Target, a YolD-like protein from Bacillaceae: MQNRGMKKWRPFATMPEQYRGLQEVIKKQSEIPQPFLTEDQMEQINFTLIEALHTHKKVYLTYYNHGQCITETGVIQFVDSLRGLFVFIDEGCKQTNKMRLSELIDVRFM
Starting nanobody, the first parent sequence: DVQLVESGGGLVQPGGSLRLSCAASESSISGYYMAWYRQGPGEQRELVAVISERGRERYADSVKGRFTISRDNAKNMVYLLMSNLRPEDTAVYYCNRVFSGPWGQGTQVTVSS

Numbering runs sequentially along each chain as shown, not by an antibody scheme. The structures and effects below all come from a structure prediction model's view of the interface, and no experiment has confirmed any of them.

The modelled site on the target was mostly helical. Phe47 and Ile50 gave it a greasy center, with Leu53, Val79 and Ser81 at one side and the acidic Glu39, Asp40 and Glu43 at the other. Asn46 and Gln44 added polar groups.

On the binder, Tyr33 in CDR1 packed on Asn46, Phe47 and Ile50 and hydrogen-bonded to Asn46. In CDR2, Val50 lay on Phe47, Ser52 hydrogen-bonded to Glu43, and Arg54 and Arg56 formed salt bridges with the acidic patch. Arg58 hydrogen-bonded to Gln44 and packed on Phe47. In CDR3, Val98 met Ile50, while Phe99 covered Ile50, Leu53, Val79 and Ser81. Framework Leu47 touched His54.

Each mutant was built on the parent sequence of the moment, so try guessing each result from the substitutions.

### Mutant 1: Y33H, R56E, R58S

These substitutions replaced Tyr33, which packed on Asn46, Phe47 and Ile50; Arg56, which was salt-bridged to Asp40 and Glu43; and Arg58, which bonded to Gln44. The mutant ranked far worse, and the parent sequence stayed. The model could not place the new side chains reliably, so their contacts are unknown. A likely contributor was Glu56, which would put a negative charge near two target acids.

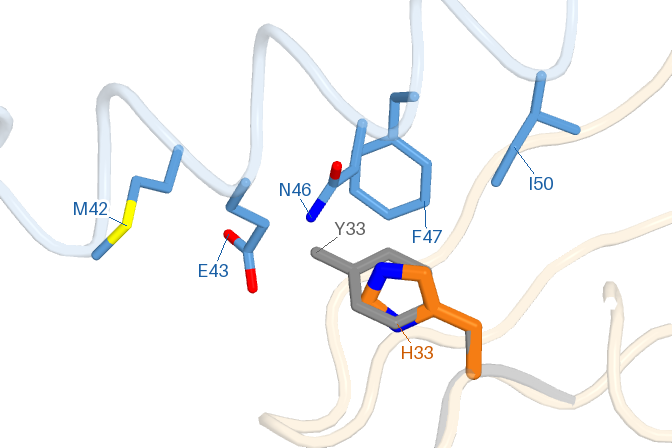
Y33H, with the old side chain gray, the new one orange and target residues including Asn46, Phe47 and Ile50 blue, laid onto the parent's pose. These views use one predicted model apiece and draw its polar contacts as dashes; the text counts only contacts that most of the models share.

### Mutant 2: Y33M, S52R, R56T

Tyr33 was replaced again, along with Ser52, which hydrogen-bonded to Glu43 and packed on Phe47, and the salt-bridging Arg56. This was a far poorer predicted binder than the parent sequence, which was kept. No dependable placement emerged. Thr56 cannot carry Arg56's positive charge, which may have hurt, although Arg52 brought a positive charge of its own.

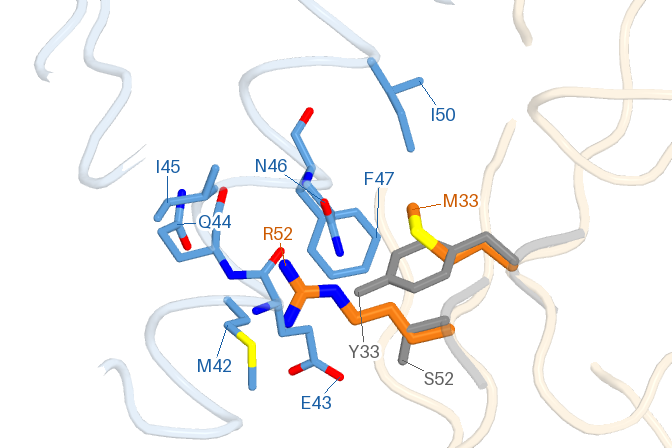
Y33M and S52R laid onto the parent's pose, with target residues including Glu43, Asn46, Phe47 and Ile50.

### Mutant 3: Y33K, R58T, F99W

Here the substitutions fell on Tyr33, on Arg58 with its Gln44 bond and Phe47 packing, and on Phe99, which sat against Ile50, Leu53, Val79 and Ser81. The mutant was predicted to weaken binding greatly, so the parent sequence was unchanged. The predicted arrangement was too uncertain to read contacts from. One plausible problem was Lys33, which would bring a charge to the greasy surface of Phe47 and Ile50.

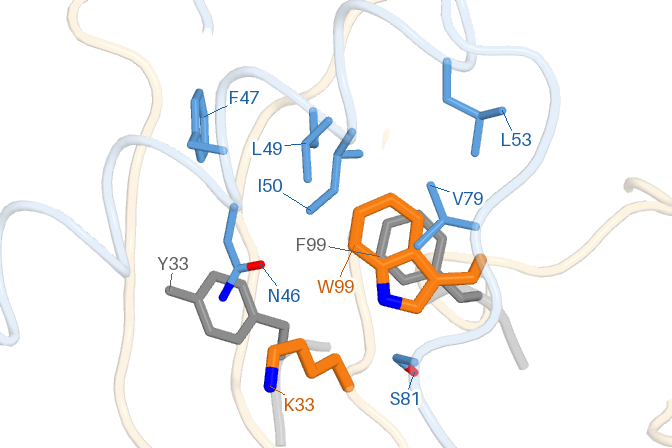
Y33K and F99W, with target residues including Phe47, Ile50, Leu53 and Val79.

### Mutant 4: Y33A, R56G, R58K

Tyr33 lost its ring, Arg56 lost its whole side chain, and Arg58 became another positively charged residue. The combination was computed to be strongly unfavorable against the parent sequence, which carried on. The new contacts could not be resolved. Alanine is much smaller than tyrosine, so lost cover over Phe47 and Ile50 probably contributed.

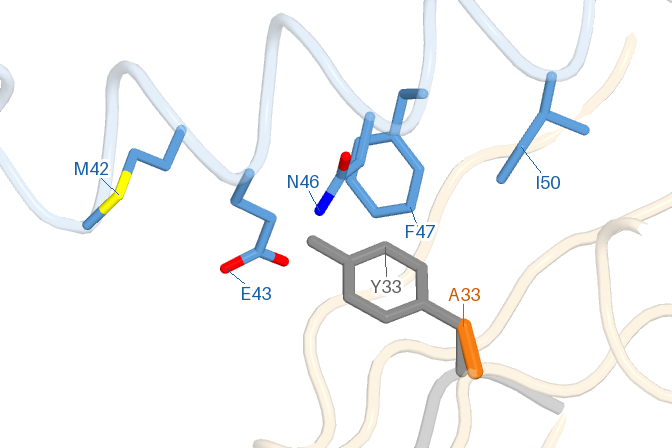
Y33A beside target residues Met42, Glu43, Asn46, Phe47 and Ile50.

### Mutant 5: Y33R, S52T, F99Y

These substitutions touched three contact residues: Tyr33 over Phe47 and Ile50, Ser52 at Glu43, and Phe99 against Ile50, Leu53 and Val79. The mutant was expected to be a much weaker binder, and the parent sequence remained in place. Again the model offered no trustworthy interface. Arg33 would set a charge against apolar residues, a reasonable suspect, but the three changes cannot be separated.

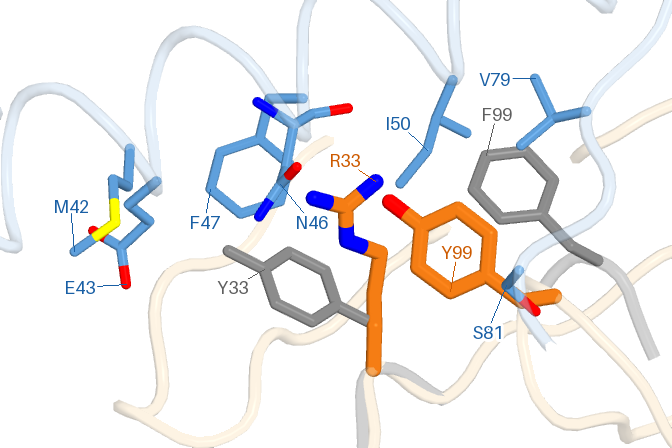
Y33R and F99Y laid onto the parent's pose, with target residues including Asn46, Phe47, Ile50 and Val79.

### Mutant 6: Y33H, R56K, R58E

Tyr33 became histidine, Arg56 kept a positive charge as lysine, and Arg58, the partner of Gln44 and Phe47, became acidic. The mutant ranked far worse than the parent sequence, which was retained. Its binding arrangement was left unsettled. Glu58 may have been unwelcome on a site already rich in acids; keeping a positive charge at position 56 did not rescue the combination.

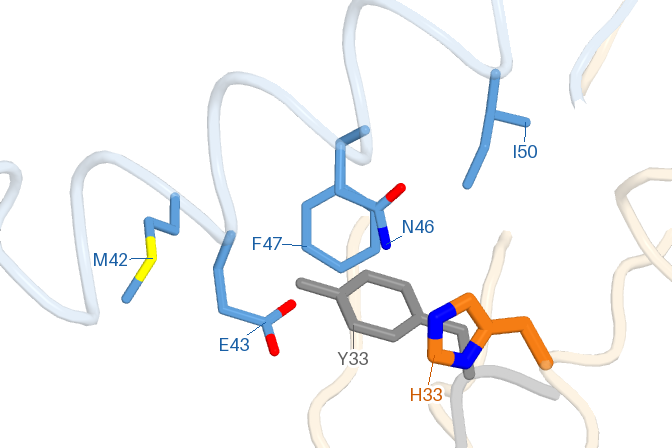
Y33H beside target residues Met42, Glu43, Asn46, Phe47 and Ile50.

### Mutant 7: Y33F, R56H, G101Y

Tyr33 contributed its Asn46 hydrogen bond and its packing, Arg56 its salt bridges to Asp40 and Glu43, and Gly101 in CDR3 had no steady contact. This mutant was a better predicted binder and became the new parent sequence, carrying all three substitutions. The binder shifted on the target. Phe33 packed on Glu43, Asn46 and Phe47, His56 hydrogen-bonded to Glu43 and still packed on Phe47, and Leu47 gained Ile50. Tyr101 packed on Phe78 and Val79 and hydrogen-bonded to Val79's backbone. That added aromatic contact may have outweighed the lost polar ones, though no single substitution can take the credit.

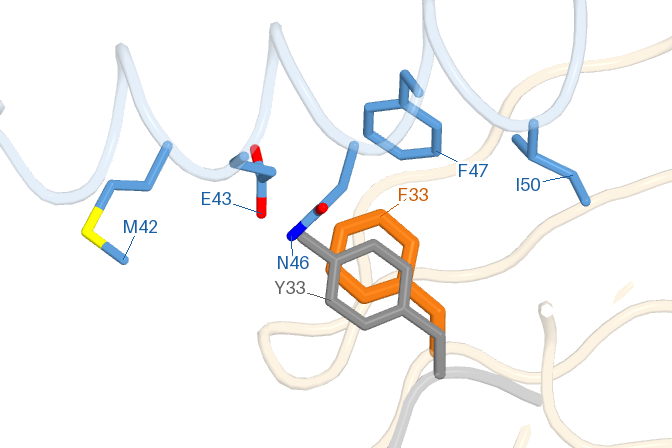
Y33F beside target residues Met42, Glu43, Asn46, Phe47 and Ile50.

### Mutant 8: F33L, S52G, F99I

From the new parent sequence, Phe33 lay on Glu43, Asn46 and Phe47, and Ser52 bonded to Glu43. Phe99 packed on Leu49, Ile50, Leu53 and Val79, with its backbone hydrogen-bonded to Ser81. The mutant was predicted to weaken binding greatly and was not carried forward. No reliable contacts could be assigned. Both phenylalanines became nonaromatic, which may have cost packing.

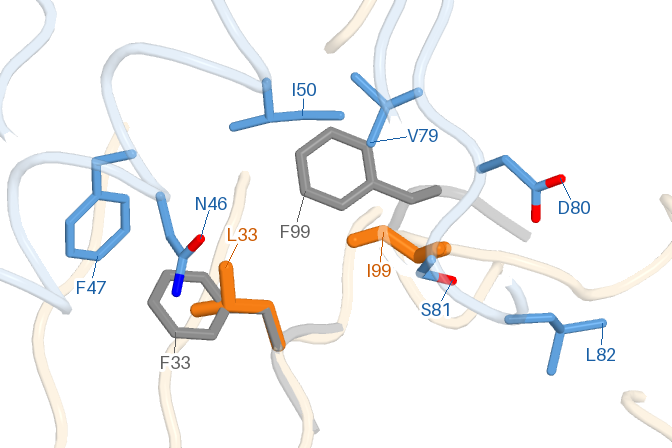
F33L and F99I laid onto the parent's pose, with target residues including Phe47, Ile50, Val79 and Ser81.

### Mutant 9: F33L, V50E, S52T

Phe33 and Ser52 changed again, together with Val50, which packed on Phe47 and Ile50. Against the parent sequence this was computed to be highly unfavorable, so nothing was adopted. The model was unsure how the mutant would sit. Glu50 would bring a negative charge to an apolar contact, a likely liability.

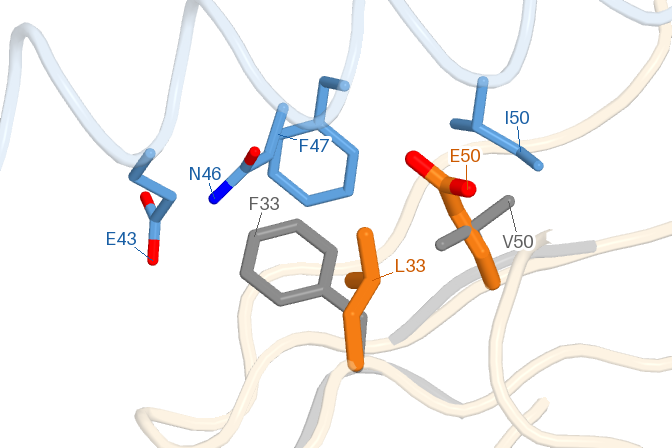
F33L and V50E laid onto the parent's pose, with target residues Glu43, Asn46, Phe47 and Ile50.

### Mutant 10: R54V, H56Y, V98I

Arg54 formed salt bridges with Glu39, Asp40 and Glu43, His56 bonded to Glu43 and packed on Phe47, and Val98 touched Ile50. The mutant was expected to be a far weaker binder, leaving the parent sequence as it was. Its new contacts stayed undefined. Valine cannot form Arg54's salt bridges, the plainest candidate for the loss.

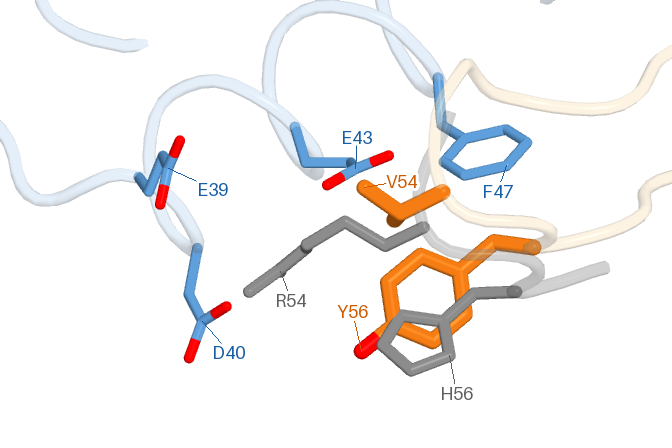
R54V and H56Y beside target residues Glu39, Asp40, Glu43 and Phe47.

### Mutant 11: F33L, F99A, Y101H

This set changed Phe33, the broadly packed Phe99, and Tyr101 at Phe78 and Val79. It ranked far worse, and the parent sequence stood. This time the contacts were readable. Leu33 still packed on Asn46, Phe47 and Ile50, but Ala99 only grazed Leu53, and His101 moved to Leu82. Binder Tyr37 gained a hydrogen bond to His54, while Leu47 lost Ile50. Alanine's small size probably explains the thin contact at position 99.

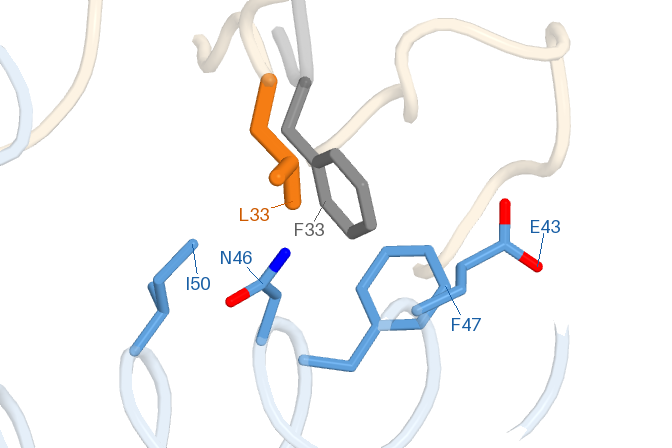
F33L beside target residues Glu43, Asn46, Phe47 and Ile50.

### Mutant 12: S52D, F99L, Y101F

Ser52 bonded to Glu43, Phe99 filled the Ile50, Leu53 and Val79 area, and Tyr101 bonded to Val79's backbone. The mutant was a far poorer predicted binder than the parent sequence, which continued unchanged. The prediction was too vague to show replacement contacts. Asp52 would face Glu43 with a like charge, and that repulsion may have contributed.

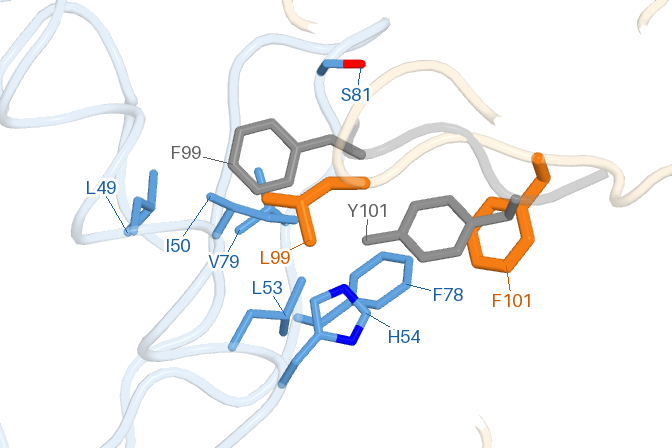
F99L and Y101F laid onto the parent's pose, with target residues including Ile50, Leu53, Phe78 and Val79.

### Mutant 13: F33M, S52L, F99R

Phe33 and Phe99 supplied aromatic packing at opposite parts of the site, and Ser52 supplied a hydrogen bond to Glu43. Their joint replacement was predicted to weaken binding greatly; the parent sequence was kept. No firm interface was recovered. Arg99 would bring a charge to the apolar surroundings of Ile50, Leu53 and Val79, probably a poor match.

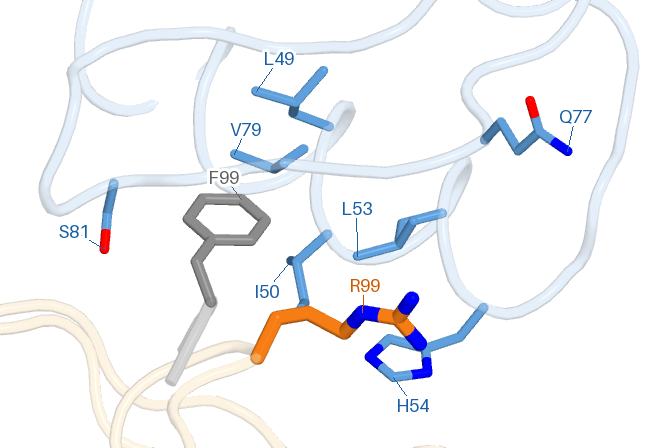
F99R laid onto the parent's pose, with target residues including Leu49, Ile50, Leu53 and Val79.

### Mutant 14: F33K, H56Y, F99I

Phe33 packed on Phe47, His56 bonded to Glu43, and Phe99 covered Leu49, Ile50, Leu53 and Val79. The mutant was computed to be strongly unfavorable, so the parent sequence held. Where the new side chains would go remained unclear. Lys33 again would set a charge against Phe47, a plausible part of the cost.

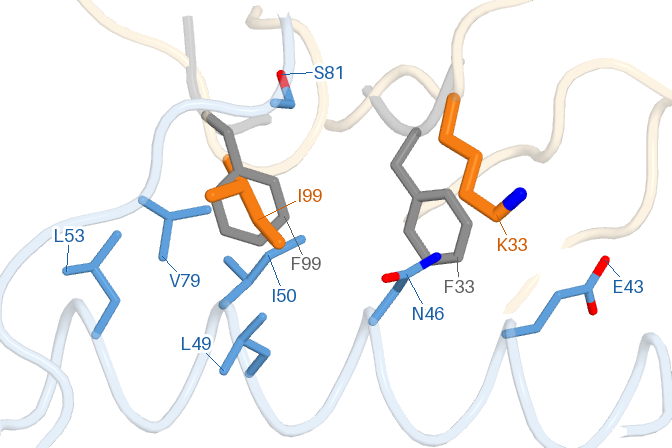
F33K and F99I, with target residues including Asn46, Ile50, Leu53 and Val79.

### Mutant 15: V50N, R58F, Y101F

Val50 packed on Phe47 and Ile50, Arg58 packed on Phe47, and Tyr101 packed on Phe78 and Val79 while bonding to Val79's backbone. This mutant ranked far worse than the parent sequence, which was not replaced. The model gave no usable contacts. Asn50 would be polar where Val50 met apolar residues, one possible reason.

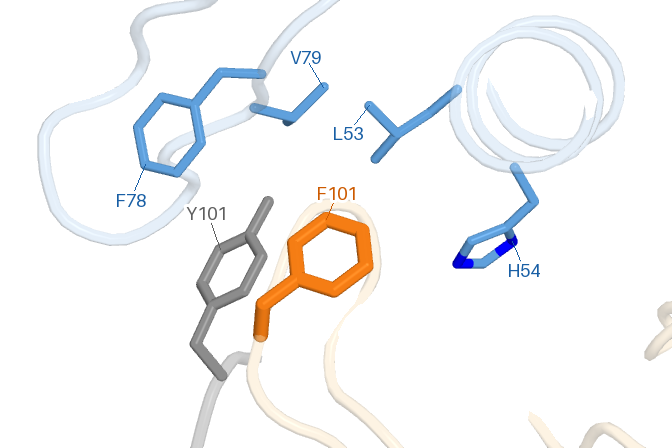
Y101F beside target residues Leu53, His54, Phe78 and Val79.

### Mutant 16: R58K, F99L, Y101N

The same Arg58 and Tyr101 were replaced, this time with Phe99 and its broad apolar contact. The mutant was expected to be a weaker binder, by a plain rather than a large margin, and the parent sequence stayed. The binder shifted: Lys58 kept Phe47, Leu99 kept only Val79, Asn101 held nothing steadily, and Leu47 lost Ile50. The smaller, nonaromatic side chains in CDR3 probably reduced packing.

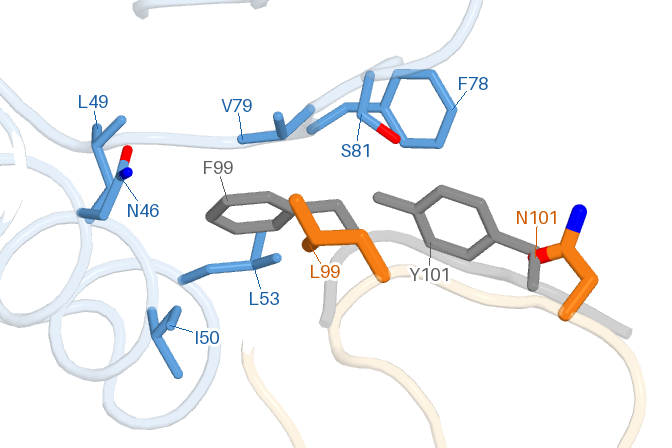
F99L and Y101N, with target residues including Ile50, Leu53, Phe78 and Val79.

### Mutant 17: S30E, G55S, V98P

Ser30 in CDR1 and Gly55 in CDR2 had no steady target contact, while Val98 packed on Ile50. The mutant was predicted to strengthen binding and became the parent sequence with all three substitutions. Glu30 and Ser55 still touched nothing steadily, and Pro98 kept Ile50. Leu47 gained Glu51, but Tyr101 lost its hydrogen bond to Val79's backbone. These contacts do not clearly explain the gain.

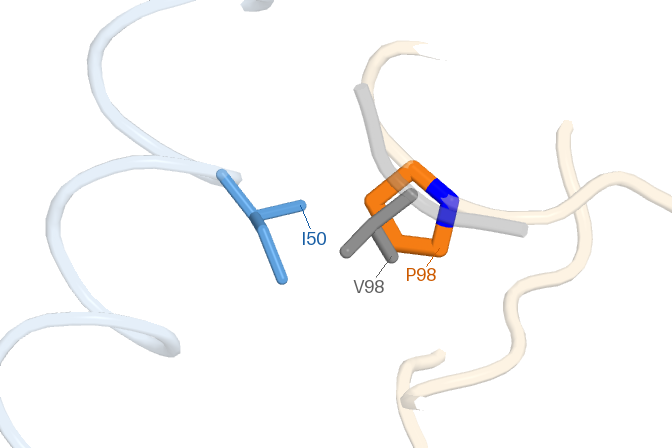
V98P beside target residue Ile50.

### What this target wants from a binder

The overall best was mutant 17, computed to be far more favorable than the starting nanobody: DVQLVESGGGLVQPGGSLRLSCAASESSIEGYFMAWYRQGPGEQRELVAVISERSHERYADSVKGRFTISRDNAKNMVYLLMSNLRPEDTAVYYCNRPFSYPWGQGTQVTVSS

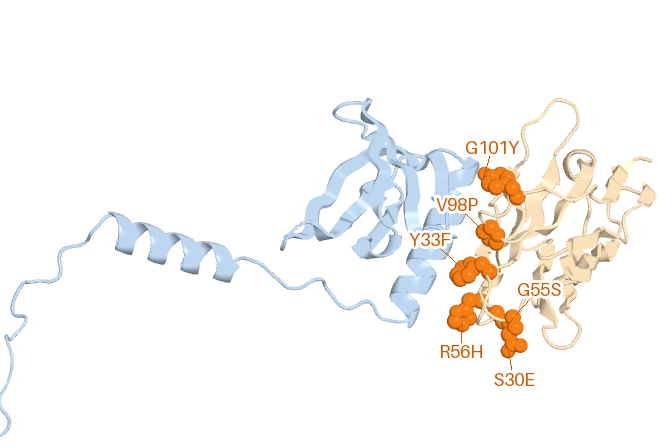
The whole final complex, with the target pale blue, the binder pale orange, and the side chains that differ from the start (S30E, Y33F, G55S, R56H, V98P and G101Y) as orange spheres.

The predictions favor an aromatic, mostly apolar residue at binder position 33, over Phe47 and Ile50. Phenylalanine fared best there; histidine, leucine, methionine, alanine, lysine and arginine appeared only in mutants that ranked far worse, always with other changes. Phenylalanine is also the safest choice at position 99, against Leu49, Ile50, Leu53 and Val79. Even tryptophan and tyrosine sat in losing combinations, so aromaticity alone may not be enough.

Keep Val50 apolar against Phe47 and Ile50, and Ser52 small and able to hydrogen-bond to Glu43. Threonine and glycine at position 52 also came in losing sets, so size alone is no guarantee. Arg54 suits the acidic Glu39, Asp40 and Glu43, though its one replacement came with two others. At position 56, histidine worked in both improved designs without arginine's salt bridges. Arg58 is worth keeping for Gln44 and Phe47; lysine there retained the Phe47 contact, but in a weaker predicted binder.

Proline at position 98 can keep the Ile50 contact. Tyrosine at position 101 came with a gain, but its bond to Val79 was absent from the best design, so its role is less certain. Above all, the predictions advise against adding acids beside Glu43 or charges against the greasy center, and against trimming the large side chains that cover it.